The target is a tetratricopeptide repeat protein from Acinetobacter.

Target sequence: MNLEEANNFFKQALEAKQNNQIDKAIELLSQIKKSSDDLKKVYARAQFNLGFLLKKQNRLVEAEEAYKNVLREDRAETYASAQLNLGNILDDLKRFEEAEEAYKKVLREDSADSYASAQLNLGNILDDLKRFEEAVILAKVMDTLSL

Starting nanobody, numbered sequentially along the chain: QVQLVESGGGLVQAGDSLRLSCAASGRSPQPFVVAWFRQAPGKEREFVAAINPARGITYYADSVRGRFTISKDNAKNTVNLRMNSLKSEDTAIYYCAAITFALEDSPRSEDDYIYWGQGTQVTVSS

Predicted structure:
Amino acid sequence: MNLEEANNFFKQALEAKQNNQIDKAIELLSQIKKSSDDLKKVYARAQFNLGFLLKKQNRLVEAEEAYKNVLREDRAETYASAQLNLGNILDDLKRFEEAEEAYKKVLREDSADSYASAQLNLGNILDDLKRFEEAVILAKVMDTLSL
Amino acid sequence: QVQLVESGGGLVQAGDSLRLSCAASGRSPQPFVVAWFRQAPGKEREFVAAINPARGITYYADSVRGRFTISKDNAKNTVNLRMNSLKSEDTAIYYCAAITFALEDSPRSEDDYIYWGQGTQVTVSS
């Protein structure tokens, strides 16, 4: 697959999405591979859109994999958005430490929008982790007192 | 659990102004986009306006451009829709919606929105 063919598949996938043909859009995006350097950017966009559509179908494990395939060196702005969305999926799955890691990978220079959202979401995660640790400590204290 | 709560709906005369507010309650990921949609009786729900609250980037349906203004109120942590020069065709239930996932596409498709308010009625009489 050359760049012209990859761009054509990507265009068709967006058209299928607009026509609510989500399965067709997913199939078209899945065919775009990172087989050469000139495909890196369209591949990053394809994996990002694939992750988004898989999320809409509640296919969270597959969405996680697609977002992880987006690399900063391939397209920094798309990487920032992918790490934000990955963090959100991991938060939904209650994998809070992994969500924290994903949010921390979002840099302001990659995308100011995604960075702002990631920092606020990171704050929420850290607050939940702090409250969970406090609850575990309290439960151990209550058990020790045998009240 | 996130709940979006609209306020500010009511009955007004054509040509009047009205201001809707959207507030979030509960813990949620920060919204990437907050939008207003509306549904007139017997019609499909349609896009009105959207904002990326981090950057203040705004989007408008053609039918409301120049009359409606979407904005973030940082002091109250609300997203507001100021509606000027109201017309009878603006009569609808107005819904606040939010998505926490980054979009590559325009934020106009209701299918991309995860969180929805219950709606507030706006009625514009002639």
């Amino acid at each position: 697959m050359n760049l012209e063919e990859a761009n054509n598949f990507f265009k068709q996938a967006l058209e299928a999405k607009q026509n609510n043909q989500i399965d067709k859009a997913i199939e078209l995006l899945s065919q775009i591979k990172k087989s050469s350097d000139d495909l890196k950017k369209v591949y990053a966009r394809a994996q990002f859109n694939l992750g988004f559509l898989l999320k809409k179908q509640n296919r969270l494990v597959e969405a996680e994999e697609a977002y992880k395939n987006v690399l900063r060196e391939d397209r920094a702005e798309t990487y920032a958005s992918a790490q934000l969305n990955l963090g959100n999926i991991l938060d939904d799955l209650k994998r809070f430490e992994e969500a924290e890691e994903a949010y921390k990978k979002v840099l302001r220079e990659d995308s100011a929008d995604s960075y702002a959202s990631a920092q606020l979401n990171l704050g929420n995660i850290l607050d939940d982790l702090k409250r969970f640790e406090e609850a575990v400590i309290l439960a151990k204290v209550m058990d020790t007192l045998s009240l | 659990q996130v709940q979006l709560v609209e306020s500010g709906g009511g009955l007004v005369q054509a040509g009047d102004s009205l201001r809707l507010s959207c507030a979030a309650s509960g813990r949620s990921p920060q919204p990437f986009v907050v939008a207003w949609f509306r549904q007139a009786p017997g019609k499909e729900r349609e896009f009105v306006a959207a904002i990326n609250p981090a950057r203040g980037i705004t989007y408008y349906a053609d039918s409301v451009r120049g009359r409606f203004t979407i904005s973030k109120d940082n002091a109250k942590n609300t997203v507001n829709l100021r509606m000027n020069s109201l017309k009878s065709e603006d009569t609808a239930i107005y819904y606040c919606a939010a998505i926490t996932f980054a979009l590559e596409d325009s934020p106009r498709s209701e299918d991309d929105y995860i969180y929805w308010g219950q709606g507030t009625q706006v009625t514009v009489s002639s």

Every structure and outcome here is a computed prediction, and none rests on a binding measurement.

## Mutant 1: I114F

In the starting design, our initial incumbent, I114 of the binder's CDR3 only grazes target K55. The mutant ranks higher and becomes the incumbent. F114 lies against target F52, K55 and K56. Its broad ring probably reaches a surface that isoleucine cannot cover, formed by another ring and the hydrocarbon stems of the lysines.

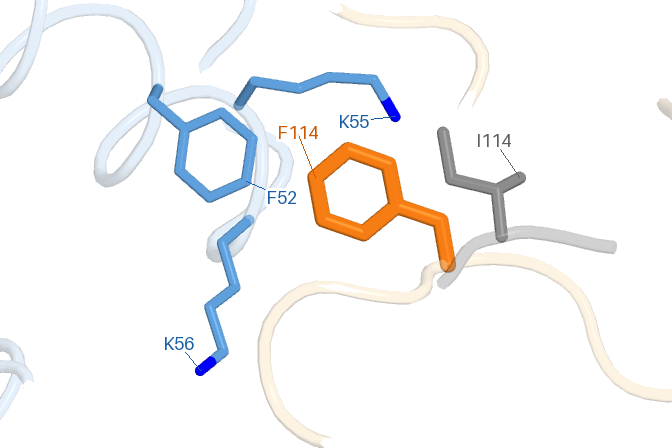
I114F beside target F52, K55 and K56, with the old side chain in gray, the new one in orange and target residues in blue. Each close-up shows one of several predicted models, with close polar atoms joined by dashes; some don't hold up in repeat predictions, and the text doesn't count them.

## Mutant 2: P29F

P29, in the binder's CDR1, rests against target N88. With phenylalanine here, the design ranks far lower and is set aside. F29 finds no lasting contact, binder Q30 loses its backbone hydrogen bond to target N121, and binder F32 leaves target L84, although binder D112 gains a salt bridge to target K56. Proline restricts the backbone, so replacing it may disturb how the loop presents its other residues.

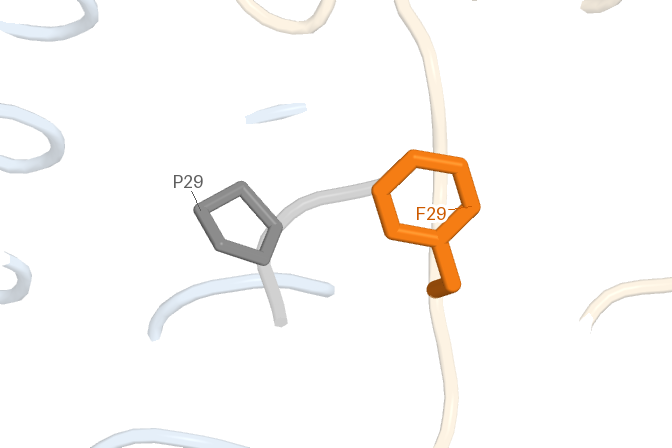
P29F, with the old binder overlaid on the new pose and no target residue near enough to draw.

## Mutant 3: N52H

Binder N52, in CDR2, makes only marginal contact with target D113 in the incumbent. Histidine leaves the rank about the same, and N52 stays. H52 is just as marginal, while binder S28 loses a backbone hydrogen bond to target N124. Neither side chain appears to contribute much here.

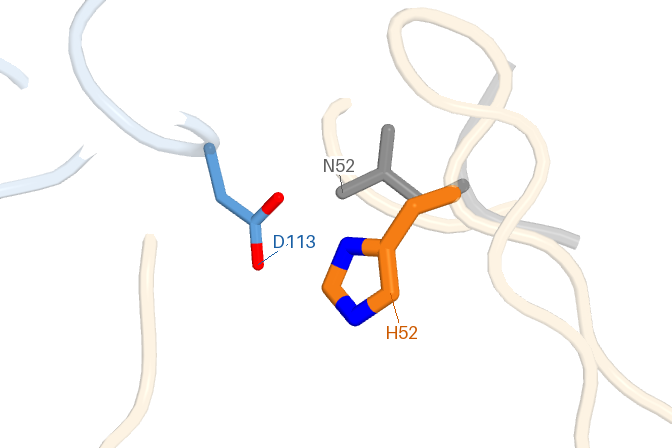
N52H shown with target D113.

## Mutant 4: A102Y

A102 in the binder's CDR3 sits against target S81, and its backbone hydrogen bonds to target N85. This mutant ranks far below the incumbent and is dropped. The prediction cannot place it reliably, so there are no new contacts to trust. When an alanine's backbone is already bonded to the target, there may be little space around it, and tyrosine probably does not fit.

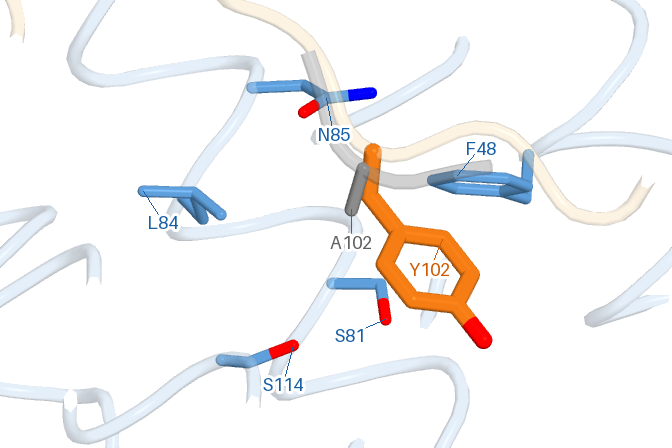
A102Y among target F48, S81, L84, N85 and S114.

## Mutant 5: F101W

Binder F101, also in CDR3, nestles among target F52, K55, Y67, N85, N88 and I89. Tryptophan sends the design far lower in rank, so phenylalanine is kept. W101 retains much of this setting but loses target F52 and Y67, and binder D112 again pairs with target K56. The larger indole apparently cannot settle against the site's aromatic residues as the phenyl ring does.

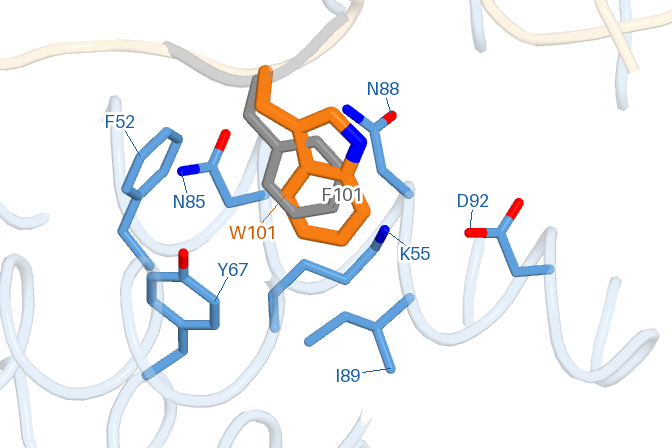
F101W with target F52, K55, Y67, N85, N88, I89 and D92.

## Mutant 6: R27H

From CDR1, binder R27 forms salt bridges with target D91 and D128. The histidine mutant ranks lower, and the incumbent stands. H27 hydrogen bonds to target R131 instead, while binder S28 loses its backbone bond to target N124 and binder Q30 comes away from target L120. Histidine is shorter than arginine and mostly uncharged, which likely makes it a poor partner for the aspartates.

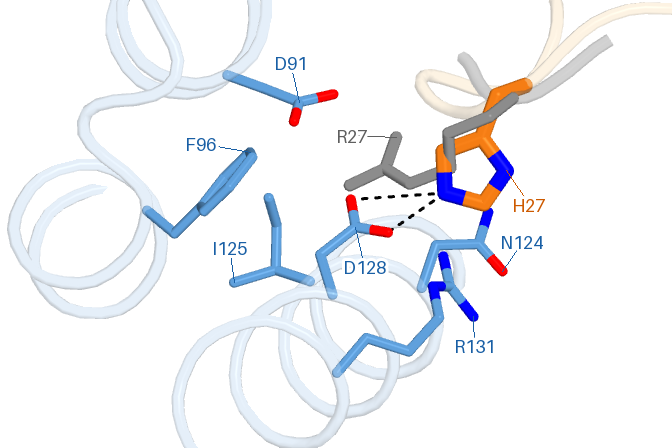
R27H near target D91, N124, D128 and R131.

## Mutant 7: D112G

D112 of the binder's CDR3 makes a salt bridge with target K17 and leans on target F52. Removing its side chain yields a design that ranks far lower and goes no further. G112 has no charge to offer the lysine and hardly reaches target F52. Those losses plausibly explain the drop, though glycine's flexibility could also loosen the loop.

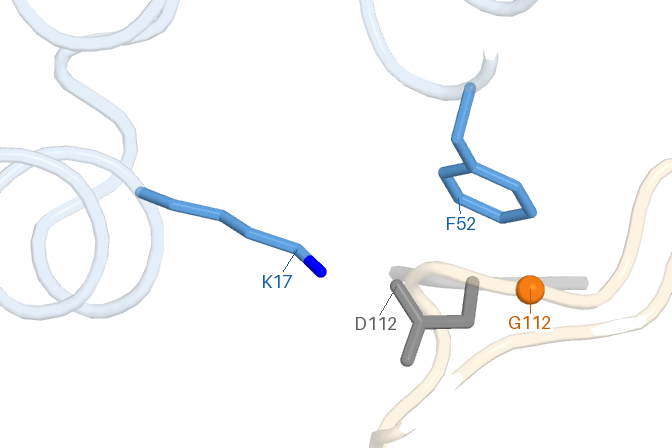
D112G alongside target K17 and F52.

## Mutant 8: F101P

This substitution returns to binder F101 and its site among target F52, K55, Y67, N85, N88 and I89. The mutant ranks far lower and is discarded. No dependable binding pose emerges. Proline removes the aromatic ring and constrains the backbone, and either change could be responsible. Taken with F101W, this suggests a close fit for phenylalanine.

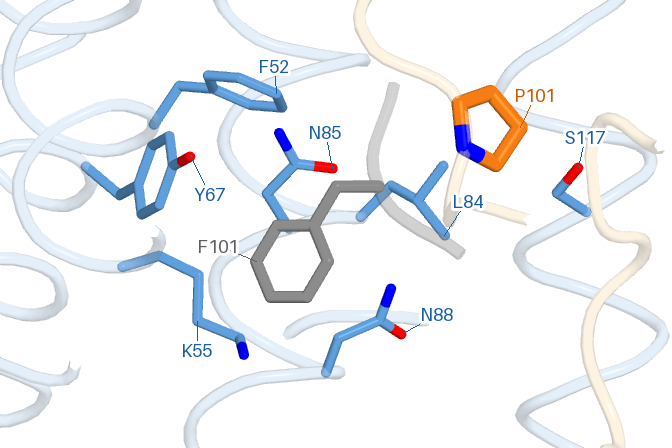
F101P overlaid on the earlier design's pose, with target F52, K55, Y67, N85 and N88 among the residues drawn.

## Mutant 9: L103Y

Binder L103 is another CDR3 residue in contact with target F52. Tyrosine ranks far below leucine, which is retained. Y103 still touches target F52, and binder D112 gains the salt bridge to target K56, so the contacts do not explain the fall. Keeping a contact, or even adding one, is no guarantee of a good rank.

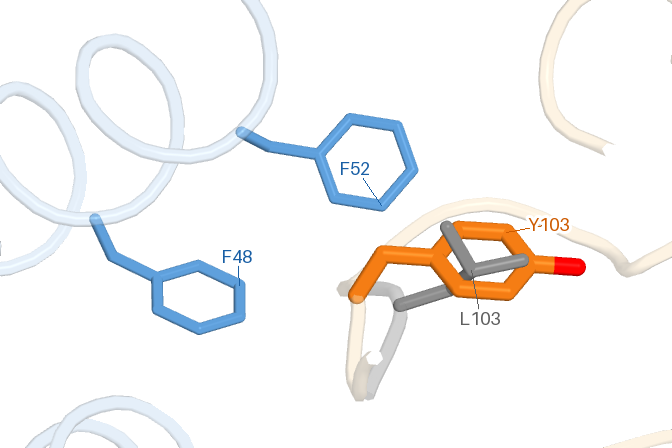
L103Y next to target F48 and F52.

## Mutant 10: F114V

The incumbent's F114 covers target F52, K55 and K56. With valine in its place, the design ranks far lower, and F114 remains. V114 has no persistent contact with the target, and the salt bridge from binder D112 to target K56 reappears without rescuing it. Both valine and isoleucine are hydrophobic, so phenylalanine's advantage probably comes from its reach and flat face.

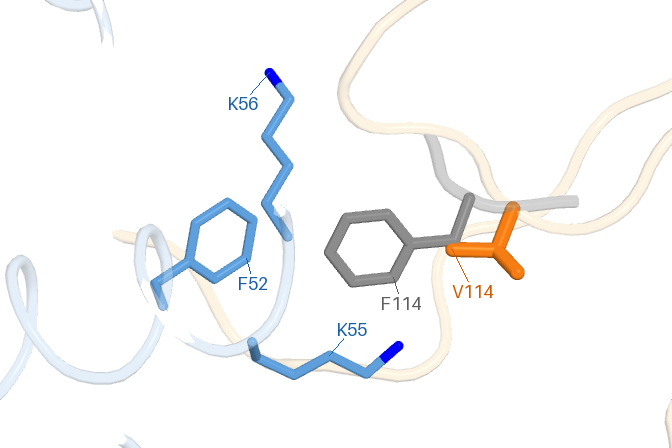
F114V with target F52, K55 and K56.

## Mutant 11: A102I

Here isoleucine replaces binder A102, which touches target S81 and bonds through its backbone to target N85. The result ranks far lower and is not carried forward. As with tyrosine, the binder's placement becomes uncertain. Since an aromatic and a branched aliphatic side chain fare alike, lack of room is the simplest inference.

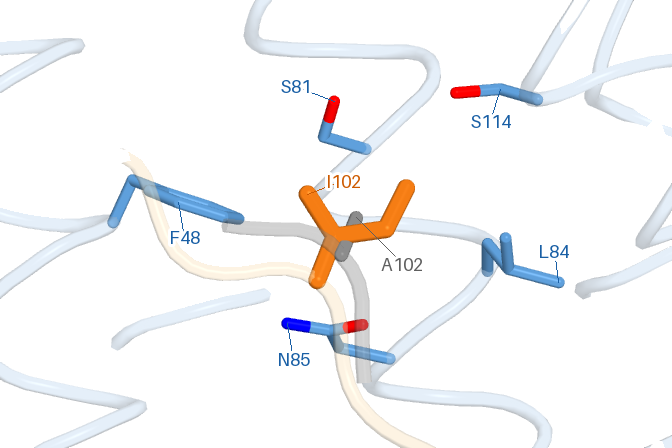
A102I among target F48, S81, L84, N85 and S114.

## Mutant 12: D111T

Binder D111, in CDR3, meets the target through a backbone hydrogen bond to target K56. Threonine ranks higher, making I114F+D111T the incumbent. T111 keeps that bond and also settles against target N20, a loop residue, although binder S28 loses its backbone bond to target N124. The aspartate's charge had no salt bridge partner on the target, and a compact neutral side chain may suit this spot better.

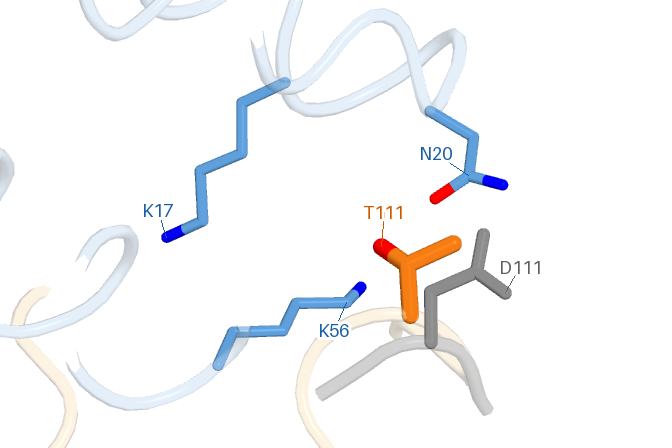
D111T near target K17, N20 and K56.

## Mutant 13: P29F

P29F is now applied to the updated incumbent, where binder P29 touches target N88 and D91. This time the rank is essentially unchanged, and proline stays. F29 again has no stable contact. Binder R27 loses its salt bridge to target D91, binder Q30 its backbone bond to target N121, and binder F101 its contact with target Y67, while binder E104 moves against target R45.

These contacts do not explain why the earlier penalty disappears. Any requirement for proline seems to depend on the rest of the design, or on variation between predictions.

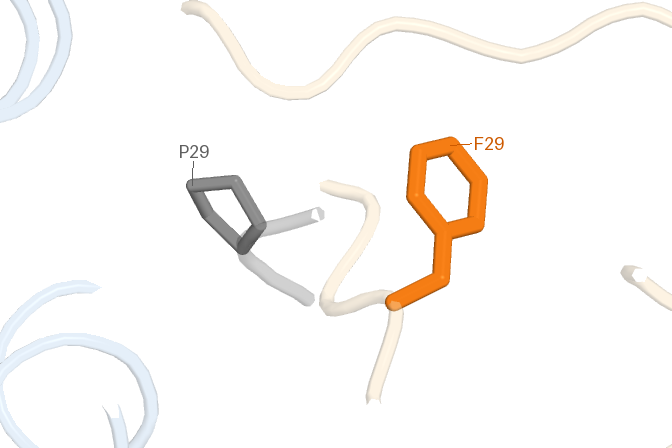
P29F, with the old binder superimposed on the new pose and no target residue close enough to show.

## Mutant 14: S109D

S109 lies in the binder's CDR3 but has no consistent contact with the target. The aspartate mutant ranks lower and is left behind. D109 makes no lasting contact either. Binder T111 gains a hydrogen bond to target K56 but leaves target N20, and binder A54 leaves target A116. The effect is probably indirect, perhaps because another negative charge beside the binder's E110 and D112 shifts the loop.

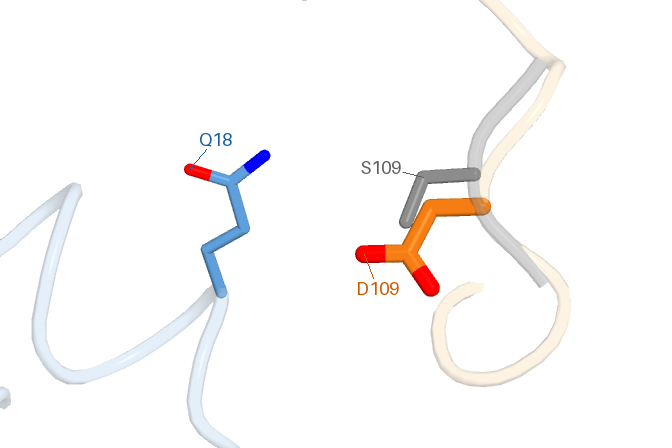
S109D shown with target Q18.

## Mutant 15: I99V

Binder I99, near the start of CDR3, lies against target F52. Shortening it to valine gives a design that ranks higher and takes over as the incumbent. V99 still touches target F52. The backbone hydrogen bond to target K56 passes from binder T111 to binder Y113, and binder D112 comes off target F52. Losing a methyl group may let the loop seat itself a little differently, though the contacts alone do not show why that is favored.

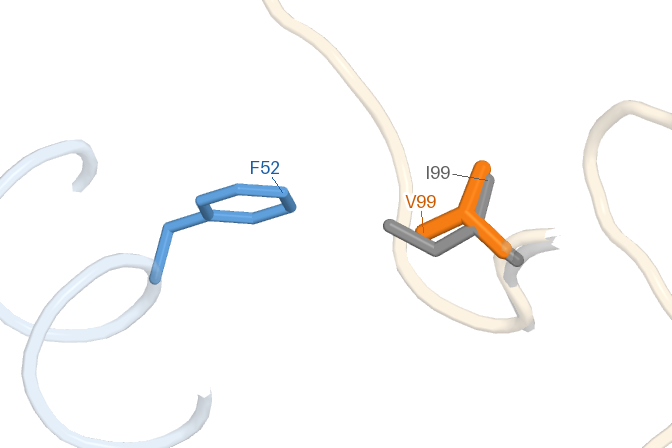
I99V beside target F52.

## Mutant 16: F32Y

F32 in the binder's CDR1 rests on target L84, D113 and S117. Tyrosine ranks about level with it, so the incumbent is unchanged. Y32 touches the same residues and gains no hydrogen bond to the target. The shared ring seems to do the work, with the hydroxyl tolerated but adding nothing evident.

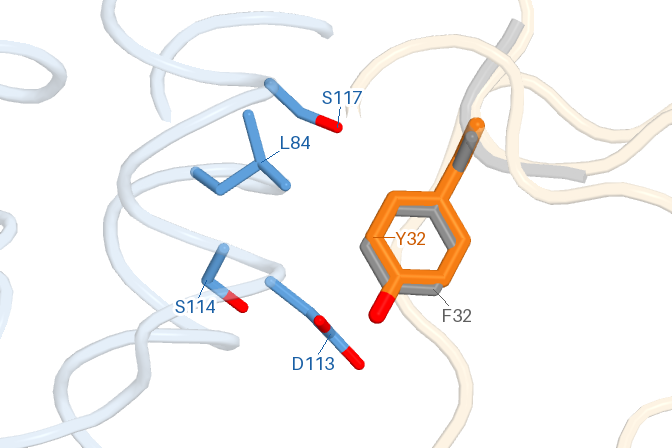
F32Y with target L84, D113, S114 and S117.

## Mutant 17: R27V

Binder R27 still forms salt bridges with target D91 and D128. Replacing it with valine produces a mutant that ranks far lower and is not kept. Its position on the target cannot be predicted with confidence. Valine is short and nonpolar, without even histidine's capacity for hydrogen bonding. Both substitutions suggest that this acidic patch favors a long, positively charged side chain.

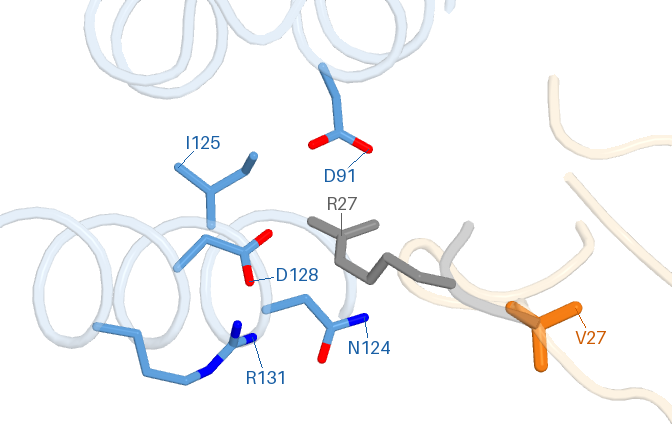
R27V overlaid on the earlier design's pose, near target D91, N124, I125, D128 and R131.

## Mutant 18: P29E

In the incumbent, binder P29 sits against target N88. Glutamate ranks far lower, and proline is retained. The binder shifts on the target, E29 finds no regular partner, and binder R27 loses its salt bridge to target D128. A negative charge may be unwelcome so near target D91. Lost backbone rigidity could contribute, but it is an incomplete explanation, because P29F was tolerated in one background.

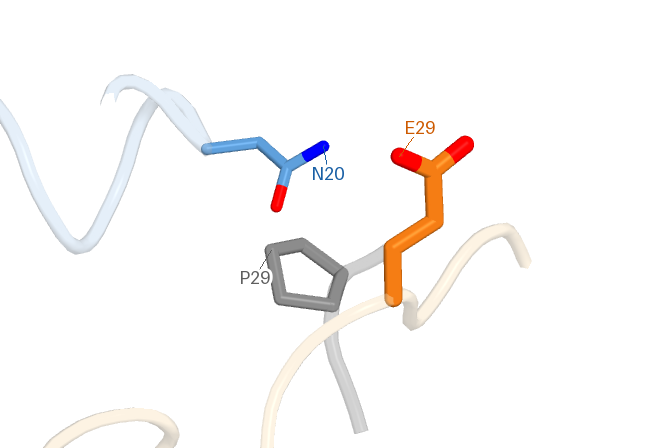
P29E, with the old binder overlaid on the new pose and target N20 drawn.

## The resulting design

The best design carries I114F+D111T+I99V. It ranks far higher than the starting nanobody, and its interface is predicted with confidence.

Final sequence: QVQLVESGGGLVQAGDSLRLSCAASGRSPQPFVVAWFRQAPGKEREFVAAINPARGITYYADSVRGRFTISKDNAKNTVNLRMNSLKSEDTAIYYCAAVTFALEDSPRSETDYFYWGQGTQVTVSS

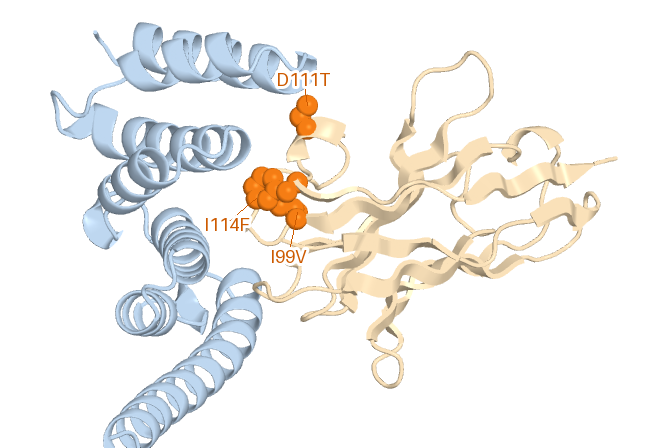
The whole final complex, with the target in pale blue, the binder in pale orange and the side chains that differ from the start as orange spheres.

## What this target wants from a binder

The predictions favor a CDR3 that gathers closely fitted hydrophobic side chains around target F52. Binder F101 occupies the site extending to target Y67 and I89, while binder F114 covers target F52, K55 and K56. Valine is preferred to isoleucine at binder position 99, and leucine to tyrosine at 103. Binder position 102 appears to need a small residue such as alanine, with its backbone bonded to target N85.

Charges are favored where they have partners: binder R27 with target D91 and D128, and binder D112 with target K17. Binder R55 also pairs with target D113, and binder E104 with target R45, though neither was substituted. At binder position 111, neutral threonine beside target N20 is preferred to aspartate. In CDR1, either aromatic residue tried at position 32 serves, and proline is the safest choice at 29.

The predictions argue against bulk at binder positions 102 and 103, tryptophan or proline at 101, and a short side chain at 114. They also disfavor removing the charges at binder positions 27 and 112, or adding acidic residues at 29 and 109.